Student: This site on a Rad52/Rad22 family DNA repair protein from Eubacteriales mixes exposed hydrophobic side chains with backbone groups that need hydrogen-bond partners. How does an 88-residue minibinder satisfy both?

The target is: MNNFRNLRANEIECRVGTVAKDQSGFSLLLYKDARCDMNILDETVGPLNWERKHEGINGVMFCTLSIWDKENNRWISKQDCGTKSNTEAEKGESSDSFKRAAFNFGIGRELYTSPFIWIQTSTASKTEKFYVSDIDYNDKNEISKLTIMSQKPKRVVYMFPSNNNFKNTNNTSTNTPPPTPNHTPLKCEKCGCQIDATVASWSNNHYGKQLCRACQKGVSN

The starting binder is: MELTRELKNFFAQYIFYFEQGSPDPQLIRELAEFLRRFGGFTLDEVIEFLRENFDFDDDEELFREVARFLSRFMNYLRRRGEYRPRRR

Structure prediction before any mutation:
């Protein structure tokens, strides 16, 4: 149907996201510029074949994005709202609402396929400026290669897929479930039921005893 | 020690995808399985773990959004019989 192209490296911004409380590391988030959405719309459907309308409704900014569907001779509309980011001042809720409405049409959804991006503070400070220097996509429009650099000093701080000579702890596959631990059977010290090592370790750390979940609830008072 | 590291790694990824955009549906399914593996932690225990291990001091609104989502998601799973927290 609409075959929106993938984002280029220079159309993707990096911003610091979650920070570990012990300050051992932080995440980087990937964002797109609203102007790339307009370029992609222009290229794909033509500048006269899409429109947007912004409305404030009860203090919330909404954007309705409408695209002309030539095959069915009708307008297709999708709507979304904008929010202010608490992590960084955003320019205009209207820009955010437009980017979200464009996501509803599939523009920039490849960003959801980003691998987990975690930067150790031994590699880079969260106060540095980061940018995408290289990005590639597979046949499913999923990110298959991603290189992020710091600007000062200019150097690579993250690679996906990771190589063996670059110390990047965020080398996990995108959206991979956490591994199920392979554990020797252990037993609750109170009731004797079998528990895995994850439960036992948590119990030992918090209660000083190896207890199942049920017994943990009843023992520490 | 391995439990704490495993939980931190999981929730760092969870918060990452929450902030990056809408949570990935695959990650949400994995969250349910992960919570079941830990014996049905209560919402309060998960919230406390997040506060202890991640810096929300400059973004309390993000923390509230994450907490609201977790609350609704865990209630959704409970209503479907797919999750049984041990707390009452």
């Amino acid at each position: 149907m609409n075959n929106f192209r993938n984002l280029r490296a220079n159309e993707i911004e990096c911003r610091v996201g979650t920070v570990a409380k012990d300050q051992s590391g932080f995440s980087l988030l990937l964002y797109k510029d609203a102007r790339c959405d307009m370029n992609i719309l222009d290229e794909t459907v033509g500048p006269l074949n899409w429109e947007r309308k912004h409305e404030g409704i009860n203090g919330v900014m909404f954007c309705t994005l409408s695209i002309w569907d030539k095959e069915n001779n009708r307008w297709i509309s999708k709507q979304d709202c904008g929010t202010k980011s608490n992590t960084e001042a955003e320019k205009g809720e209207s820009s955010d609402s437009f980017k979200r409405a464009a996501f509803n049409f599939g523009i920039g959804r490849e960003l959801y396929t980003s691998p987990f991006i975690w930067i150790q503070t031994s590699t880079a400070s969260k106060t540095e400026k980061f940018y995408v220097s290289d990005i590639d996509y597979n046949d499913k429009n999923e990110i298959s290669k991603l290189t992020i650099m710091s600007q000062k000093p200019k150097r690579v701080v993250y690679m996906f897929p990771s190589n063996n000579n670059f110390k990047n702890t965020n080398n996990t596959s995108t959206n991979t479930p956490p591994p199920t631990p392979n554990h020797t059977p252990l037993k609750c010290e109170k009731c004797g039921c079998q528990i895995d090592a994850t439960v036992a370790s948590w119990s030992n750390n918090h209660y000083g005893k190896q207890l199942c979940r049920a017994c943990q609830k009843g023992v520490s008072n | 020690m391995e439990l704490t590291r495993e939980l931190k790694n999981f929730f760092a990824q969870y918060i990452f995808y929450f902030e990056q955009g809408s949570p990935d549906p695959q990650l949400i399914r994995e969250l349910a399985e992960f919570l079941r593996r830990f014996g049905g932690f209560t919402l309060d225990e998960v919230i406390e773990f997040l506060r202890e291990n991640f810096d929300f001091d400059d973004d309390e609104e993000l923390f509230r959004e994450v907490a609201r989502f977790l609350s609704r998601f865990m209630n959704y799973l409970r209503r479907r019989g797919e999750y049984r927290p041990r707390r009452r």

Tutor: The structures and binding changes here are all computed, with nothing measured in a lab. On binder helix 1, Phe16 lies against target Leu29, Pro115, Phe116 and Ile117, while binder Tyr17 and Gln20 hydrogen-bond to target backbone. Binder Asn53 and Asp55 pair backbone to backbone with target Lys21 and Val19. Each round edits the parent, the best design so far.

Student: What do Q13H, F16K and E30L do?

Tutor: They give a large predicted loss, with no reliable placement. Binder Gln13 had touched target Phe116, and binder Glu30 had no steady partner. Putting a charge into the hydrophobic patch is a plausible cause, though not isolated.

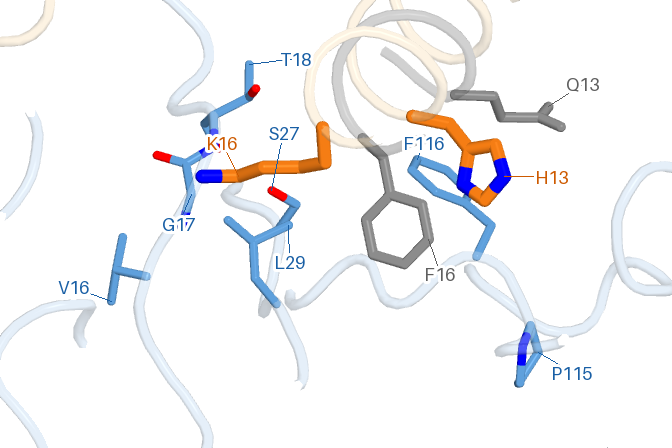
F16K and Q13H near target Leu29, Pro115 and Phe116, with old side chains gray, new ones orange and target residues blue. These views use one predicted model apiece and draw its polar contacts as dashes; a bond that most other predictions lack is treated as absent in the text.

Student: And F54I alone?

Tutor: The predicted loss is large. Binder Phe54 rested on target Thr18 from a loop, and with isoleucine the pose becomes uncertain. A branched side chain apparently cannot replace the flat ring.

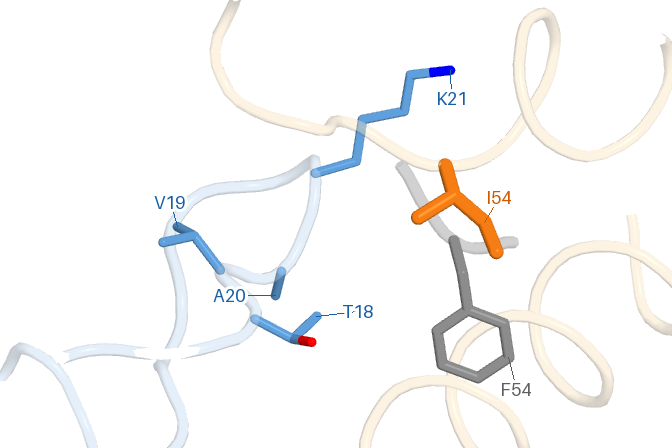
F54I beside target Thr18 and Val19.

Student: How about L7W with E19R?

Tutor: Another large predicted loss, without a dependable pose. Binder Leu7 had no regular contact, but Glu19 hydrogen-bonded to target Thr18 and lay against Leu29. Arginine may disrupt that, or tryptophan may crowd the binder's fold.

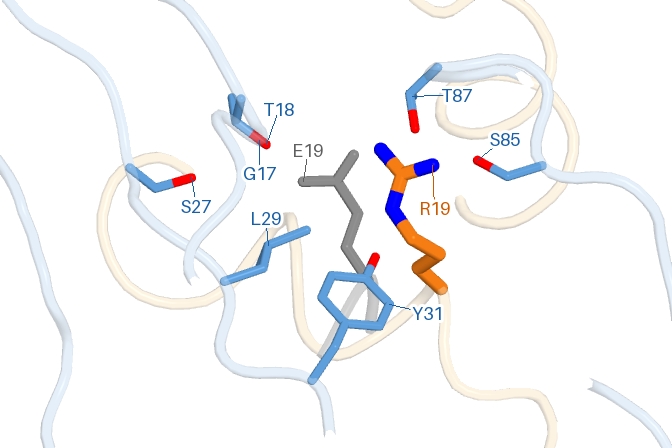
E19R near target Thr18 and Leu29.

Student: What about S22V and R72Q?

Tutor: That is a predicted gain, and both enter the parent. The pose shifts, and binder loop residue Val22 settles against target Tyr112, which serine only grazed. Valine's methyl groups plausibly suit the ring. Binder position 72 stays off the target, but may contribute too.

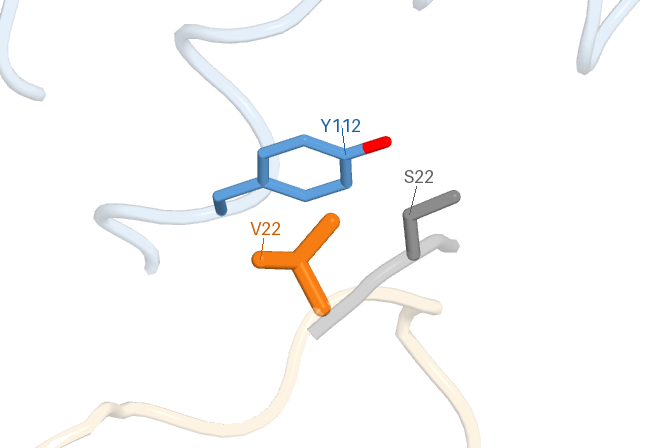
S22V beside target Tyr112.

Student: What follows from N9K, E19M and F54L?

Tutor: A large predicted loss, leaving the placement unresolved. Binder Asn9 had no steady contact, whereas Glu19 and Phe54 both met target Thr18. Removing the carboxylate and ring together may leave that threonine unsupported.

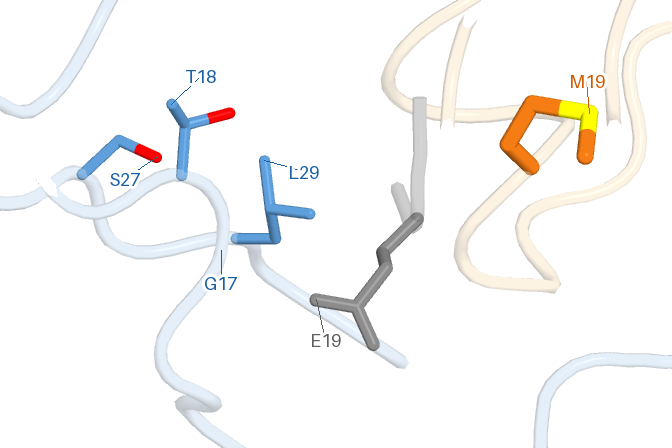
E19M near target Thr18, Ser27 and Leu29.

Student: And Q26H, F38L and N53L?

Tutor: These also bring a large predicted loss and an uncertain pose. Binder Gln26 had no lasting partner, binder Phe38 lay on target Thr198, and binder Asn53 bonded to target Lys21 through backbone. Leucine keeps those backbone groups, so the cause is unclear.

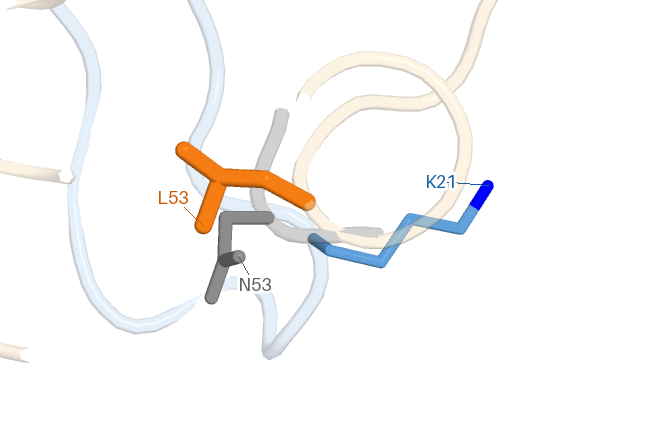
N53L beside target Lys21.

Student: How do I15T, F16I and R37Y fare?

Tutor: They show a large predicted loss, with no trustworthy docking. Binder Ile15 had covered target Thr18, while binder Arg37 only brushed target Asp196 and Thr198. Shrinking two neighbouring hydrophobic side chains on helix 1 seems the likelier problem.

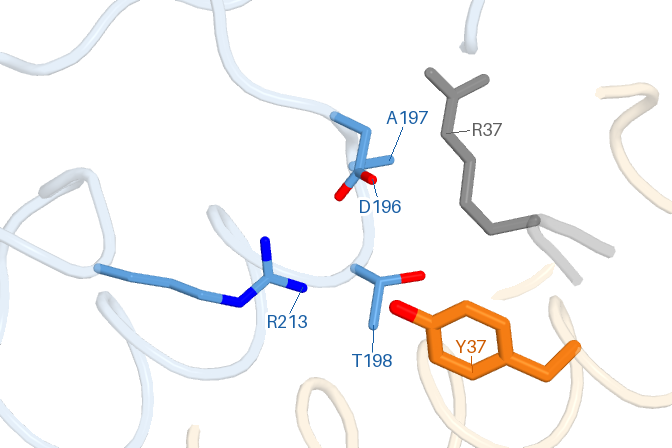
R37Y near target Asp196 and Thr198.

Student: What does F16L do by itself?

Tutor: Even this causes a large predicted loss, and the binder has no clear placement. Leucine is hydrophobic too, so the patch from target Leu29 to Ile117 probably needs the ring's size and shape.

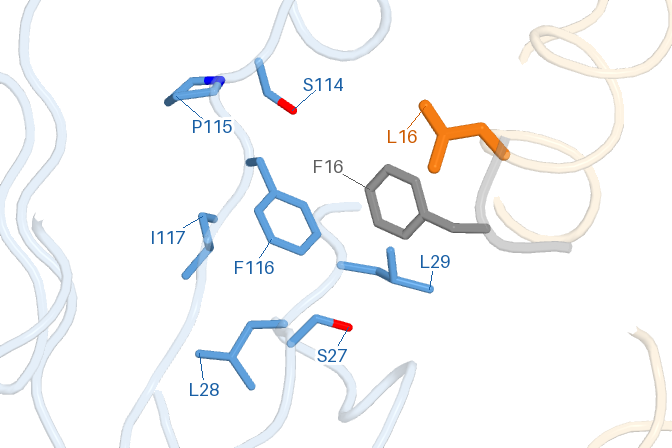
F16L among target Leu29, Pro115, Phe116 and Ile117.

Student: And E19L, F38D and E61I?

Tutor: The result is a large predicted loss with no settled pose. Leucine cannot make the side-chain hydrogen bond to target Thr18, and aspartate replaces the ring on target Thr198 with a charge. Either could matter; binder Glu61 only skimmed target Lys84.

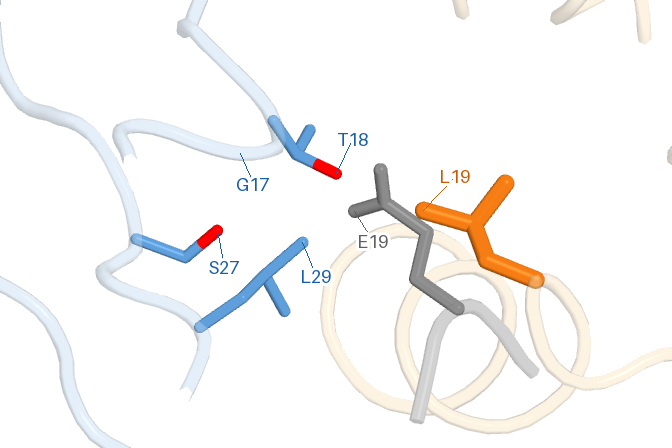
E19L near target Thr18 and Leu29.

Student: What happens with R29N and E61K?

Tutor: Again a large predicted loss, and the pose is doubtful. Binder Arg29 had no steady partner. Reversing the charge near target Lys84 might cause repulsion, but so faint a contact explains little.

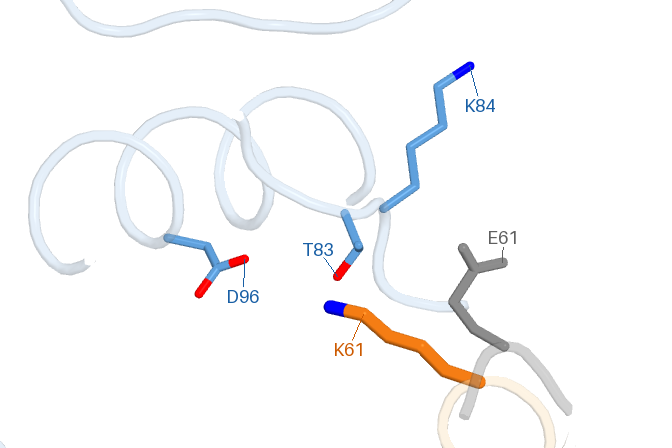
E61K near target Lys84 and Asp96.

Student: What about E30M?

Tutor: It brings a large predicted gain and joins the parent. Neither side chain at this helix 2 position holds a target contact, but the pose shifts and binder Ala12 now reaches target Phe116. The effect is presumably indirect, perhaps through helix packing.

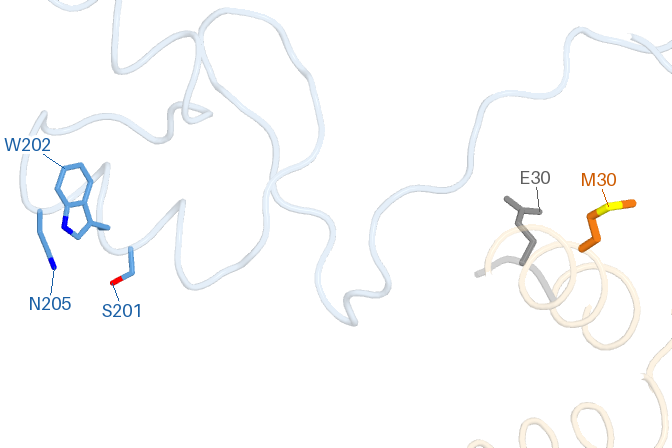
E30M with target Ser201, Trp202 and Asn205.

Student: And R29E with F54D?

Tutor: That pair yields a large predicted loss and no credible placement. Binder Arg29 had no regular contact, so suspicion falls on losing the ring against target Thr18, consistent with F54I.

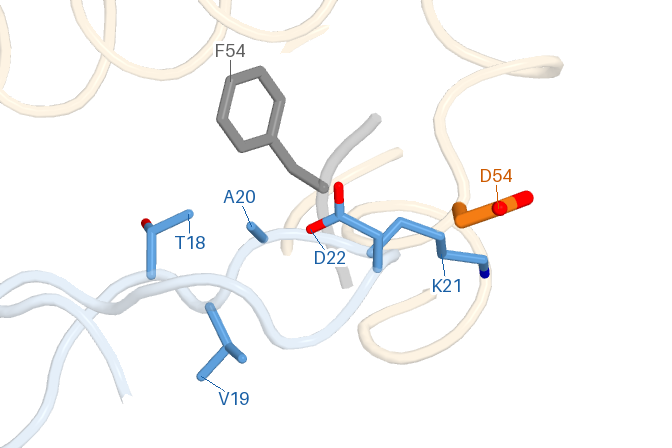
F54D near target Thr18, Lys21 and Asp22.

Student: What does N75D do?

Tutor: Predicted binding is about unchanged, so the parent stays. The pose moves, but neither side chain at this helix 4 position engages the target.

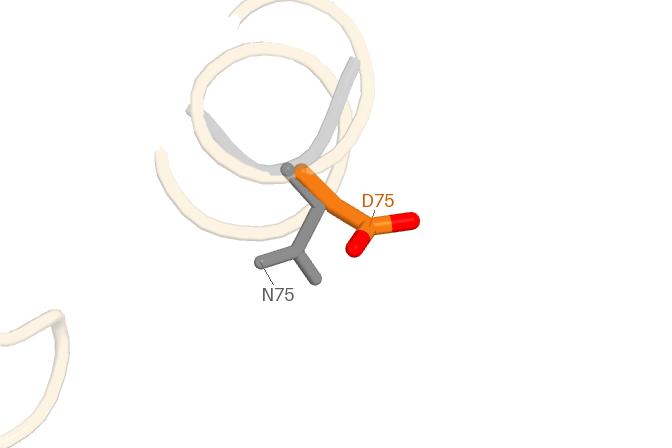
N75D, with no target residue close enough to draw.

Student: How about F16T, P23W and R29F?

Tutor: A large predicted loss. In a shifted pose, binder Thr16 hydrogen-bonds to target Thr18 and Ser27 and still touches Phe116, but gives up Leu29, Pro115 and Ile117. Binder position 23 trades target Tyr112 for Pro181, and binder Glu19 loses its bonds to target Thr18. Binder Phe29 and Tyr76 pick up target Pro179 and Trp202, respectively, yet the new contacts apparently cannot make up for the old.

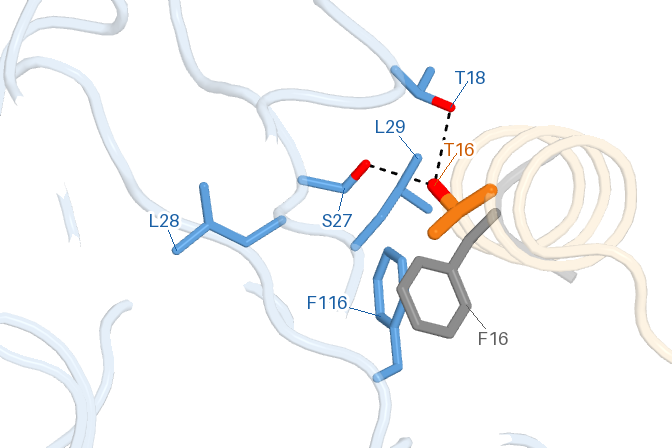
F16T near target Thr18, Ser27 and Phe116.

Student: And A12M with D59N?

Tutor: The prediction stays roughly level, and neither is kept. Despite a pose shift, binder Met12 meets target Phe116 and Trp118 just as alanine did, so its length finds no new partner. Binder position 59 loses a glancing touch on target Ser85 and Asn86.

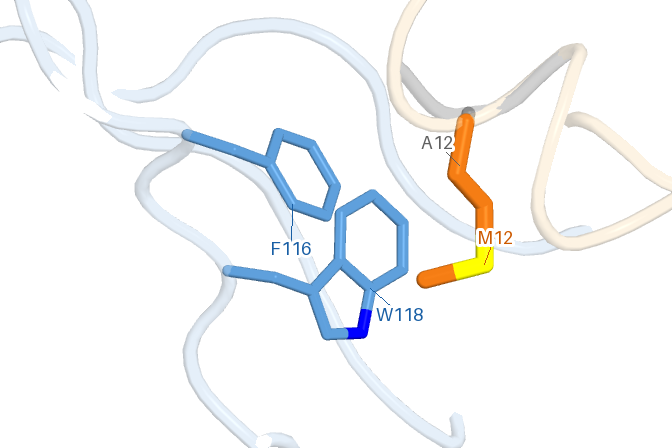
A12M beside target Phe116 and Trp118.

Student: What comes of I28T?

Tutor: Essentially no predicted change, so the parent stands. The pose shifts, with this helix 2 position lacking a steady target contact before and after.

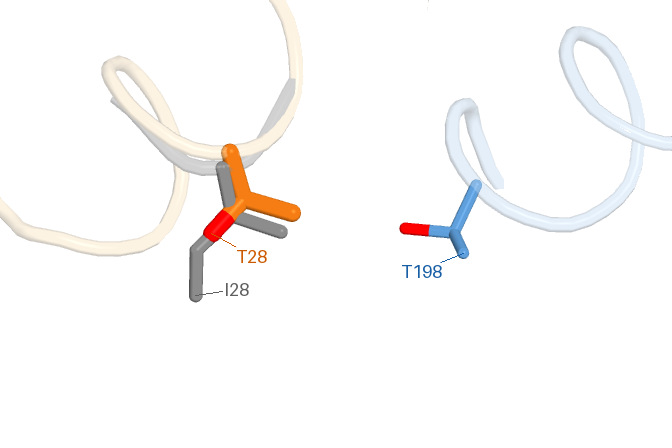
I28T with target Thr198.

Student: And P25S, F69A and N75D?

Tutor: Together they give a predicted gain and form the new parent. The pose adjusts, and binder Ser25 rests against target Pro181, where proline had no steady partner. Binder positions 69 and 75 remain off the interface. N75D alone was neutral, which points toward the other edits or the combination.

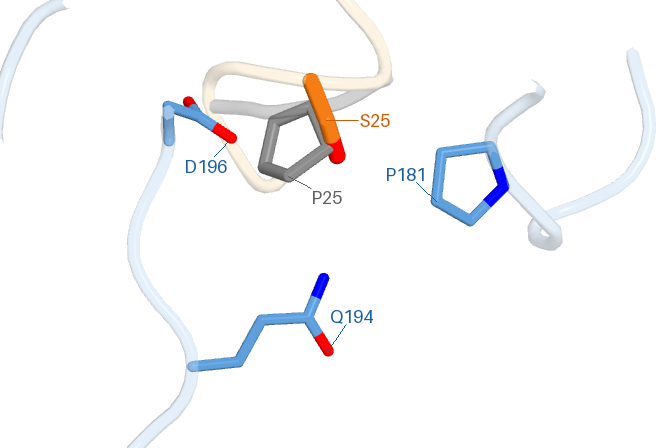
P25S near target Pro181, Gln194 and Asp196.

Student: Which design is best overall?

Tutor: The one carrying S22V, P25S, E30M, F69A, R72Q and N75D, with a confidently modelled interface and a large predicted gain over the start.

Its sequence is: MELTRELKNFFAQYIFYFEQGVPDSQLIRMLAEFLRRFGGFTLDEVIEFLRENFDFDDDEELFREVARALSQFMDYLRRRGEYRPRRR

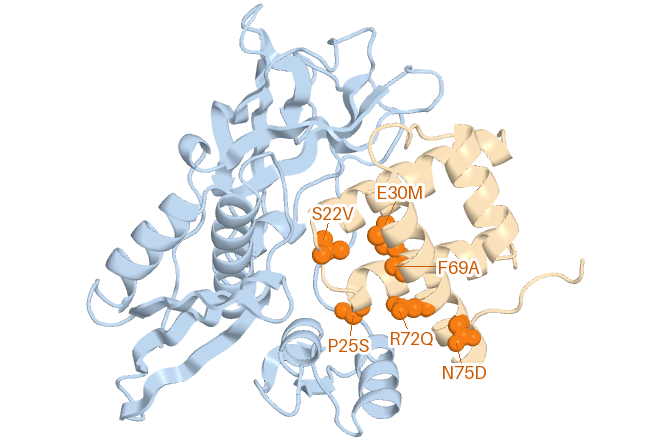
The final complex, target pale blue and binder pale orange, with side chains that differ from the start as orange spheres.

Student: So what does this target want from a binder?

Tutor: The predictions favor two binder rings: Phe16 on target Leu29, Pro115, Phe116 and Ile117, and Phe54 on target Thr18. Around them, the best design keeps hydrogen bonds to target backbone from binder Tyr17, Gln20, Asn53 and Asp55. Binder Glu19 appears suited to target Thr18, although it is never edited alone.

At the edges, they favor binder valine at 22 against target Tyr112 and serine at 25 against target Pro181, each seen only alongside other edits. Binder position 12 accepts alanine or methionine, and methionine at 30 helps without a steady target contact. They argue against replacing either ring, even with a hydrophobic side chain, and against trading central packing for scattered new contacts.